The target was a LuxR C-terminal-related transcriptional regulator from Pseudoalteromonas fenneropenaei, possibly a single domain of it: MKYRMVHRNVGNEEARMHSIRNRLSKRECDVFRFLLSGYSYQGIAERLFITKNTVKFHASNIYKKLNVLNRIELAAQYLPLINIDIQTIEESKVK

The starting design was an 85-residue minibinder: PAEALERVRRLIEEGSPAALDEAYRLLMAVQAQSDDPDVKAIKRQLKRLFPAAPPSGKARVLRVFLQILREVMNGDFVSANSPVQ

Predicted structure:
Amino acid sequence: MKYRMVHRNVGNEEARMHSIRNRLSKRECDVFRFLLSGYSYQGIAERLFITKNTVKFHASNIYKKLNVLNRIELAAQYLPLINIDIQTIEESKVK
Amino acid sequence: PAEALERVRRLIEEGSPAALDEAYRLLMAVQAQSDDPDVKAIKRQLKRLFPAAPPSGKARVLRVFLQILREVMNGDFVSANSPVQ
């Protein structure tokens, strides 16, 4: 999969993050960003001063709210939107 | 296997290009559960995105997918419908 939107998407990334903030709680937004940065549930728990199980609870709610099944689908759909310099997929736009 | 996955967790936390390359090699060498479709899907995606050695410049993508693969192999994987313990 090729990512071709790097030089066009600075403004779009901000707008899409704004939409995500409207759909998620403040804590869920924090967990969302860590999930897309590659942190383990334990690493997120340590950084947010909560338990690993609480992180997993937030992750499950994020998946429900964003209509994805799991972290694989979350990354596939949302990682390109957060990483504007990544030469990978544009699947969030078109099927 | 448990020792390898804990080393992988530490390498992913370190996050340097060399650490991620080693994490990739360790994860690809760990015997996958052949009947786990999530493991198969992630390995297929990693091989597609990084057909040889993981290159620098894509560290966040690599880190994200390696972390997911480790979570599935370690029994930490969560879905929208999973009960939280």

The site was largely helical. The binder's fourth helix lay across target L36 through Y41, R71, I72 and L79, its third helix met target I72, and its C-terminal loop ran past target K52, K56, S60, Y63 and L69. All structures and binding effects described here were computed, not measured. Each variant was made from the best design so far, the incumbent, and compared with it.

The first variant combined K58→G, E71→Y, S79→L and A80→V. K58 had no lasting contact, while E71 rested on target Y41 and formed a salt bridge with target R71. In the loop, S79 and A80 made backbone hydrogen bonds to target S60, and A80 also engaged target Y63, K64 and L69. The modelled interface deteriorated sharply, and the binder could not be placed reliably. Losing the salt bridge or crowding the loop could each have been responsible.

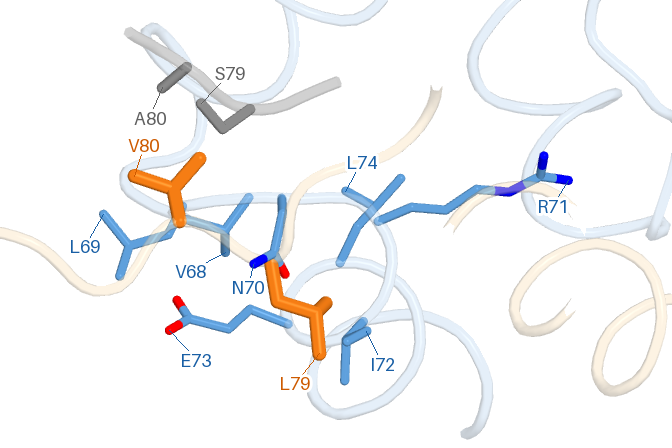
A80→V and S79→L overlaid on the earlier pose near target V68 through L74, with old side chains gray, new ones orange and target residues blue. In every panel, a dashed line is a polar contact in that particular model; the text goes by what most predictions agree on, which may be fewer bonds.

Next came A18→E, Q33→R, F77→A and S82→D. A18 and Q33 were off the interface, F77 lay against target N70 and I72, and S82 grazed target S60. Predicted binding was improved, and this became the incumbent. Of the new residues only A77 touched the target, lightly, at Y41. The binder settled differently: E13 lost target S40 and R47, but in the third helix A41 gained target I72, Q45 met target A76, and R48 hydrogen-bonded to that alanine's backbone. Removing the bulky phenylalanine may have allowed this, though no mutation was tested alone.

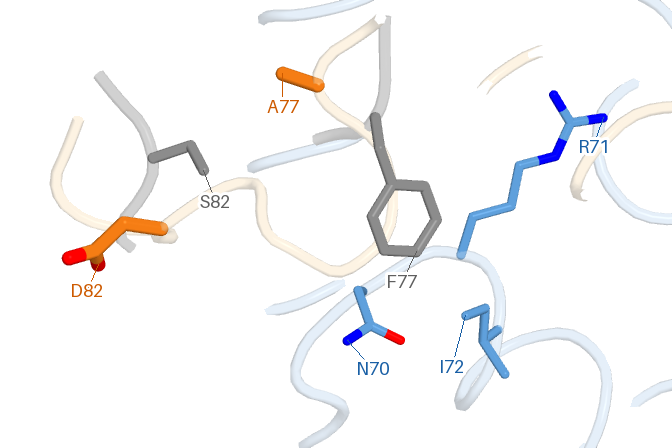
F77→A and S82→D, with target N70, R71 and I72.

S79→T added a methyl group to a loop residue that now only brushed target N70. Predicted binding was essentially unchanged, and the incumbent stayed. Threonine made the same faint contact, suggesting that the methyl found little to do.

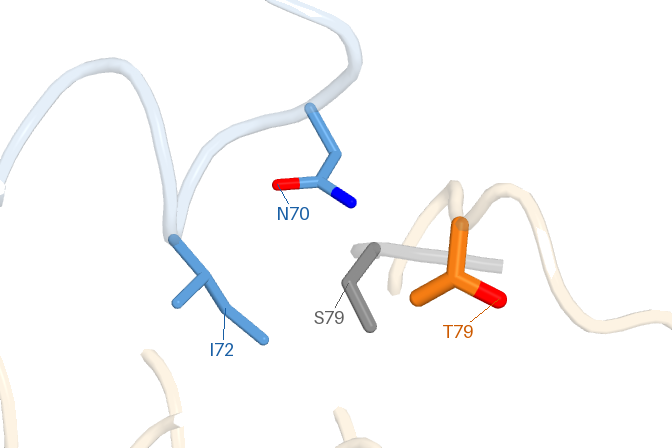
S79→T beside target N70 and I72.

D38→I, F65→Y, E71→L and S79→L were tried together. D38 had touched target I72, F65 target A75 and L79, and S79 marginally target N70, while E71 paired with target R71. The predicted effect was strongly negative, with no dependable binding mode. Both acidic contacts had turned hydrophobic, but the causes could not be separated within this variant.

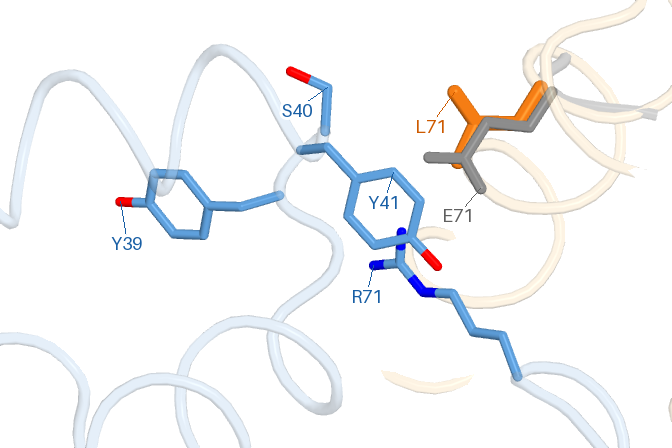
E71→L overlaid on the earlier pose, with target Y39, S40, Y41 and R71.

E71→L was then made alone, replacing the fourth-helix partner of target R71. Predicted binding was greatly reduced, and again the binder's position was uncertain. Leucine offers hydrocarbon surface but cannot balance an arginine's charge, so the salt bridge probably anchored the helix. This mutation could account for the previous result by itself.

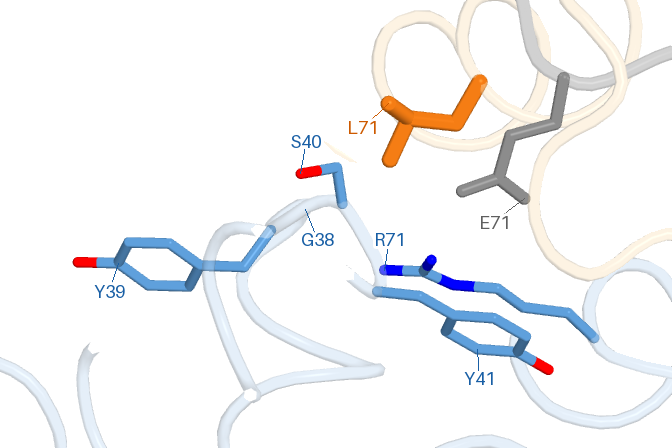
E71→L with target G38 through Y41 and R71.

S56→T, R60→H, R63→T and V64→S all fell in the fourth helix. S56 had no regular partner, R60 lay on target L79 and I82, R63 skimmed target S37 and G38, and V64 sat against target L36, S37 and L79. The modelled interface deteriorated severely, leaving no trustworthy arrangement. Shorter or more polar side chains plausibly covered this partly hydrophobic patch less well.

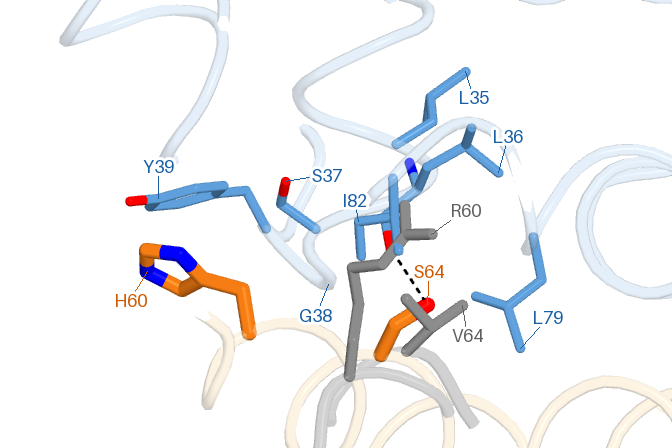
V64→S and R60→H near target L35 through Y39, L79 and I82.

Another variant carried Q45→R, P54→Q, E71→K and A77→P. Q45 had rested on target A76, P54 was away from the interface, E71 paired with target R71, and A77 grazed target Y41. The predicted effect was large and negative, and no convincing complex emerged. Lysine would bring a positive charge up to target R71, a likely though unisolated cause.

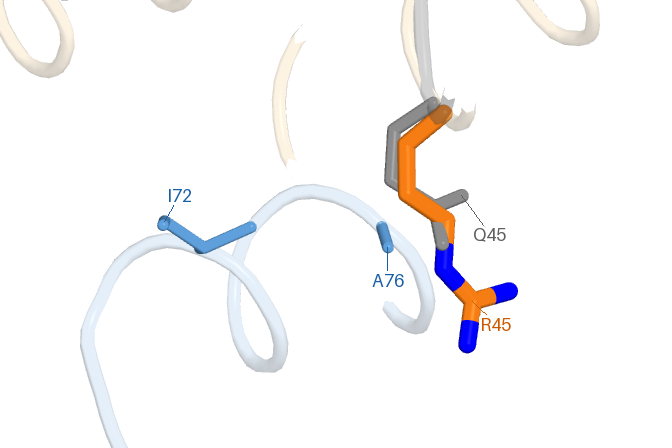
Q45→R overlaid on the earlier pose, with target I72 and A76.

R63→G removed a fourth-helix side chain that only skimmed target S37 and G38. Predicted binding was much reduced. Glycine made no lasting contact, and the binder's R48, V64 and Q67 lost contacts with target A76, L79 and G38, respectively. So light a contact hardly explained this; glycine may instead have loosened the helix that presented V64 and Q67.

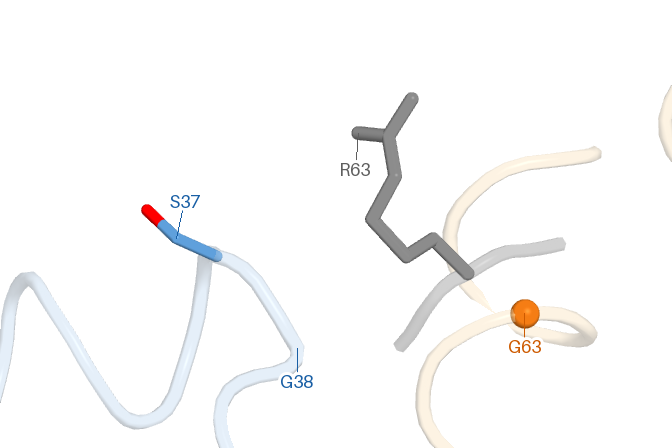
R63→G beside target S37 and G38.

Y24→N changed a second-helix residue with no persistent target contact. The modelled interface improved, and this variant took over as incumbent. N24 did not engage the target either, but elsewhere E71 gained close contact with target R71, D76 a salt bridge to target K56, and V78 a contact with target Y41. The effect seemed indirect, and the contacts did not reveal how it arose.

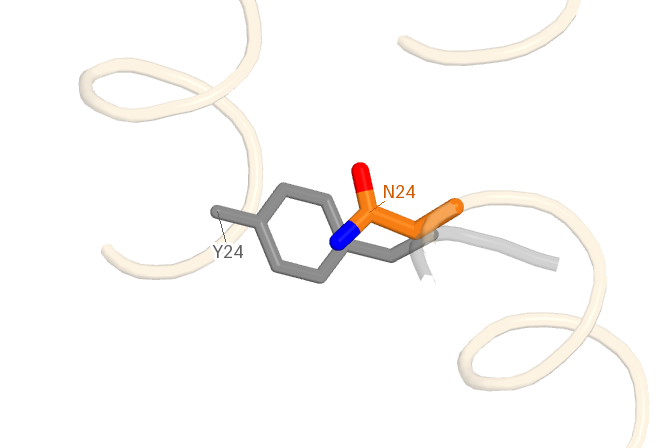
Y24→N, with no target residue near enough to draw.

V78→A trimmed a loop residue nestled among target Y41, K56, S60 and Y63. The predicted effect was negative. Alanine held none of these contacts, and the neighbouring S79 lost its backbone hydrogen bond to target S60, while A80 left target Y63. Valine's branched side chain probably filled this niche and held the loop in place.

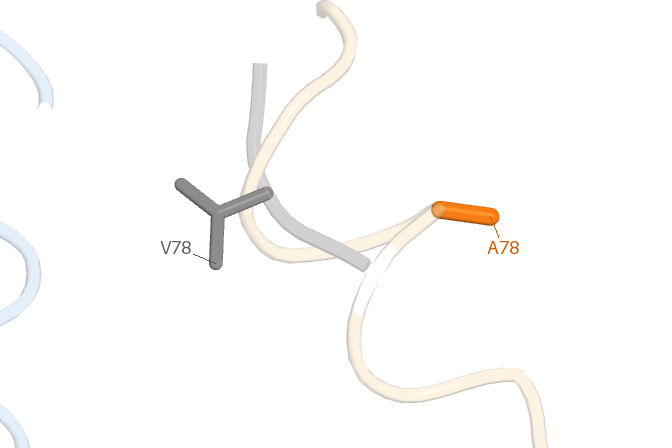
V78→A with the old binder overlaid on the new pose and no target residue in drawing range.

V78→P put a ring in place of the same valine, with its contacts to target Y41, K56, S60 and Y63. Predicted binding was reduced. Proline's backbone accepted hydrogen bonds from target Y41 and Y63, but S79 lost its bond to target S60 and A80 lost target Y63 and K64. Like alanine, proline apparently could not reproduce valine's fit.

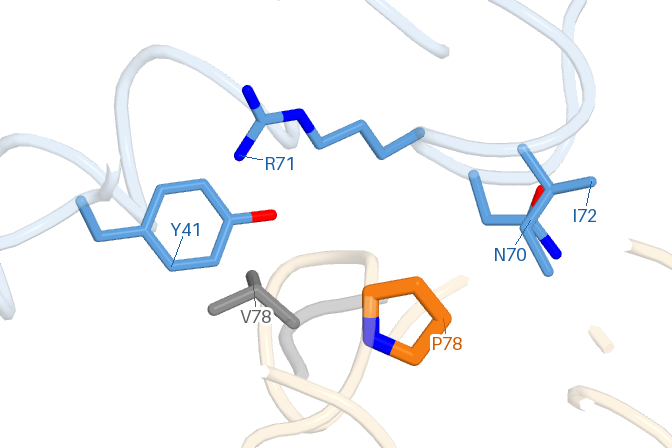
V78→P with the old binder overlaid on the new pose, near target Y41, N70, R71 and I72.

V61→L, E71→I, S79→T and A80→W followed. V61 had brushed target L79, and E71 engaged target Y41 and R71. S79 bonded to target S60 and touched L69, while A80 fitted against target Y63, K64 and L69. The modelled interface deteriorated greatly. The binder moved: L61 still brushed target L79 and I71 met target S40, but T79 and W80 lost hold. Since S79→T had been neutral in an earlier incumbent, the missing salt bridge and the large tryptophan were likelier causes.

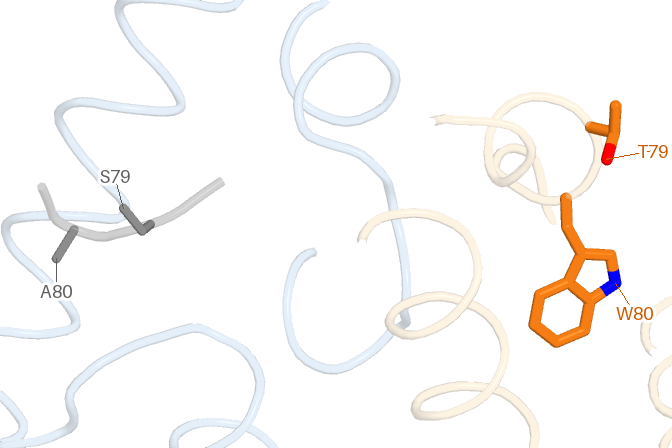
A80→W and S79→T with the old binder overlaid on the new pose and no target residue close enough to show.

The next set was V61→I, F65→N, E71→S and D82→Y. V61 and D82 had made glancing contacts with target L79 and S60, respectively; F65 covered target A75 and L79, and E71 met target Y41 and R71. Predicted binding was drastically reduced, with no reliable placement. The variant gave up both a hydrophobic contact and the salt bridge, and either might have sufficed.

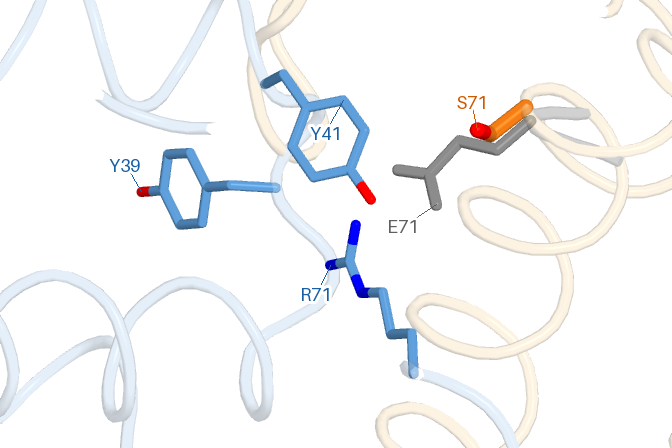
E71→S overlaid on the earlier pose, with target Y39, Y41 and R71.

R48→W, L49→Q, R60→K and A80→K were combined. R48 and R60 had hydrogen-bonded to the backbones of target A76 and I84, respectively, and R60 also lay on target L79. L49 touched target P80, and A80 met target Y63, K64 and L69. The predicted effect was negative. In an altered orientation, W48 and K80 had no lasting partners, and K60 kept only target L79. Q49 retained target P80 and bonded to the backbone of target A75, which apparently did not offset the losses.

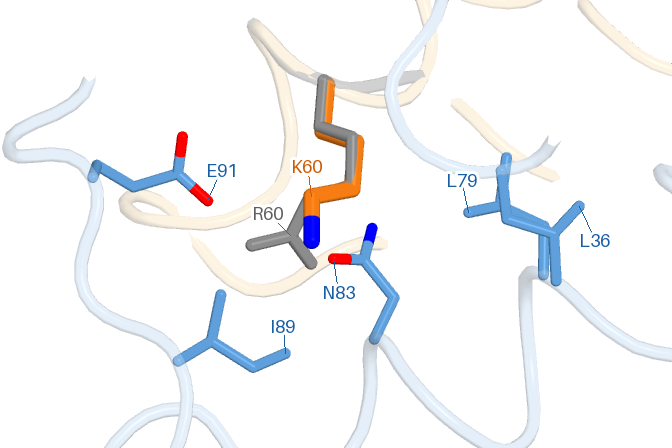
R60→K with the old binder overlaid on the new pose, near target L36, L79, N83, I89 and E91.

L49→V shortened the third-helix residue that reached target P80. The modelled interface deteriorated steeply. Valine merely grazed target A76, and although S79 gained target N70, D38 lost target I72, E71 lost close contact with target R71, and D76 lost target K56. Reach probably mattered, since the longer glutamine had kept target P80; valine is also less suited to a helix.

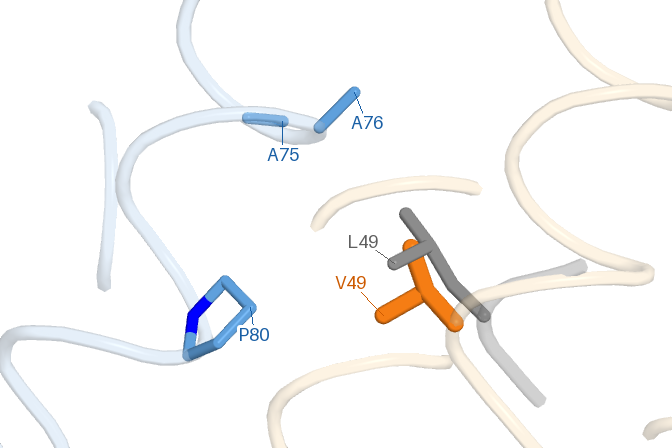
L49→V with target A75, A76 and P80.

V64→H placed an aromatic ring where valine fitted against target L36, S37, G38 and L79. The predicted effect was heavily negative, and the complex could not be modelled with confidence. Histidine was probably too large and polar for this spot. Together with the earlier serine variant, this suggested a preference for a compact hydrophobic residue.

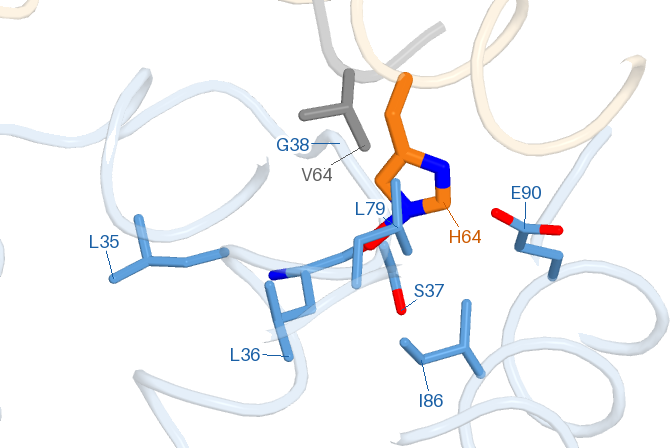
V64→H near target L35 through G38, L79, I86 and E90.

D76→S removed the loop charge that paired with target K52 and K56. Predicted binding was reduced. Serine found no steady partner, and V78 came away from target Y41, K56 and S60. The salt bridges had likely tethered the loop so that the valine could sit in its niche.

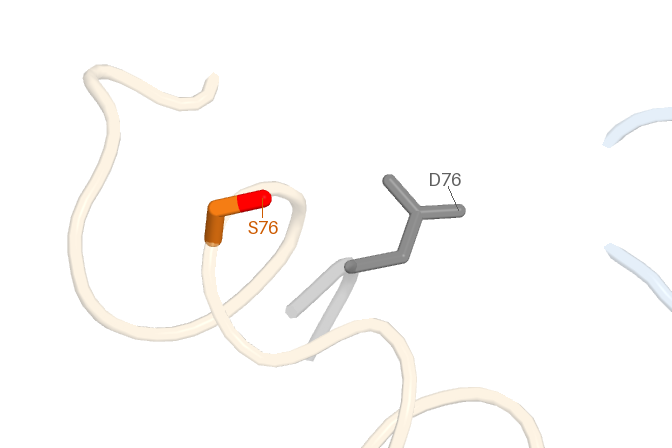
D76→S with the old binder overlaid on the new pose and no target residue near enough to draw.

R60→Y replaced the arginine that lay along target L79 and bonded to the backbone of target I84. The modelled interface deteriorated substantially. Tyrosine touched target L79 and I86 but lacked the hydrogen bond, and R48, V64 and E71 lost contacts with target A76, G38 and R71, respectively. Lysine had also missed that bond, suggesting that arginine's reach and its hydrogen-bonding tip were both useful.

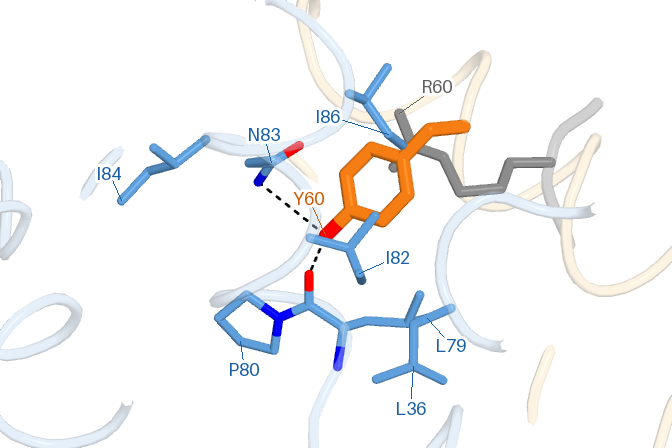
R60→Y with target L36, L79, P80, I82, N83, I84 and I86.

The best design overall carried A18→E, Y24→N, Q33→R, F77→A and S82→D. Its predicted binding was greatly improved over the start, and its modelled interface was a confident one.

Its sequence was: PAEALERVRRLIEEGSPEALDEANRLLMAVQARSDDPDVKAIKRQLKRLFPAAPPSGKARVLRVFLQILREVMNGDAVSANDPVQ

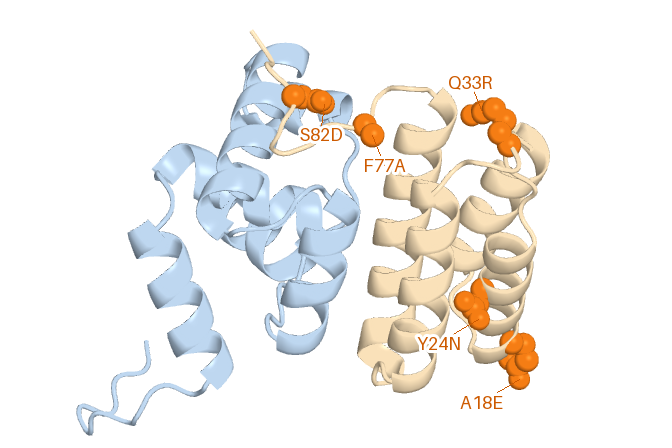
The whole final complex, with the target pale blue, the binder pale orange and the side chains that differ from the start as orange spheres.

The predictions favored a binder anchored by its fourth helix: acidic E71 facing target R71, compact hydrophobic V64 against target L36 through G38 and L79, and long R60 reaching the backbone of target I84. F65, Q67 and I68 completed that face, though none was tested alone. The third helix covered target I72 and A76, with leucine preferred to valine at position 49 for reaching target P80. In the loop, the predictions favored acidic D76 for target K52 and K56, branched V78 between target Y41 and Y63 and, less certainly, small alanines at 77 and 80. They argued against removing either acidic anchor, putting glycine at 63, placing a polar ring at 64 or an aromatic one at 60, and using alanine or proline at 78. The gains came with the direct anchors left intact, through mutations at the edge of the interface or away from it.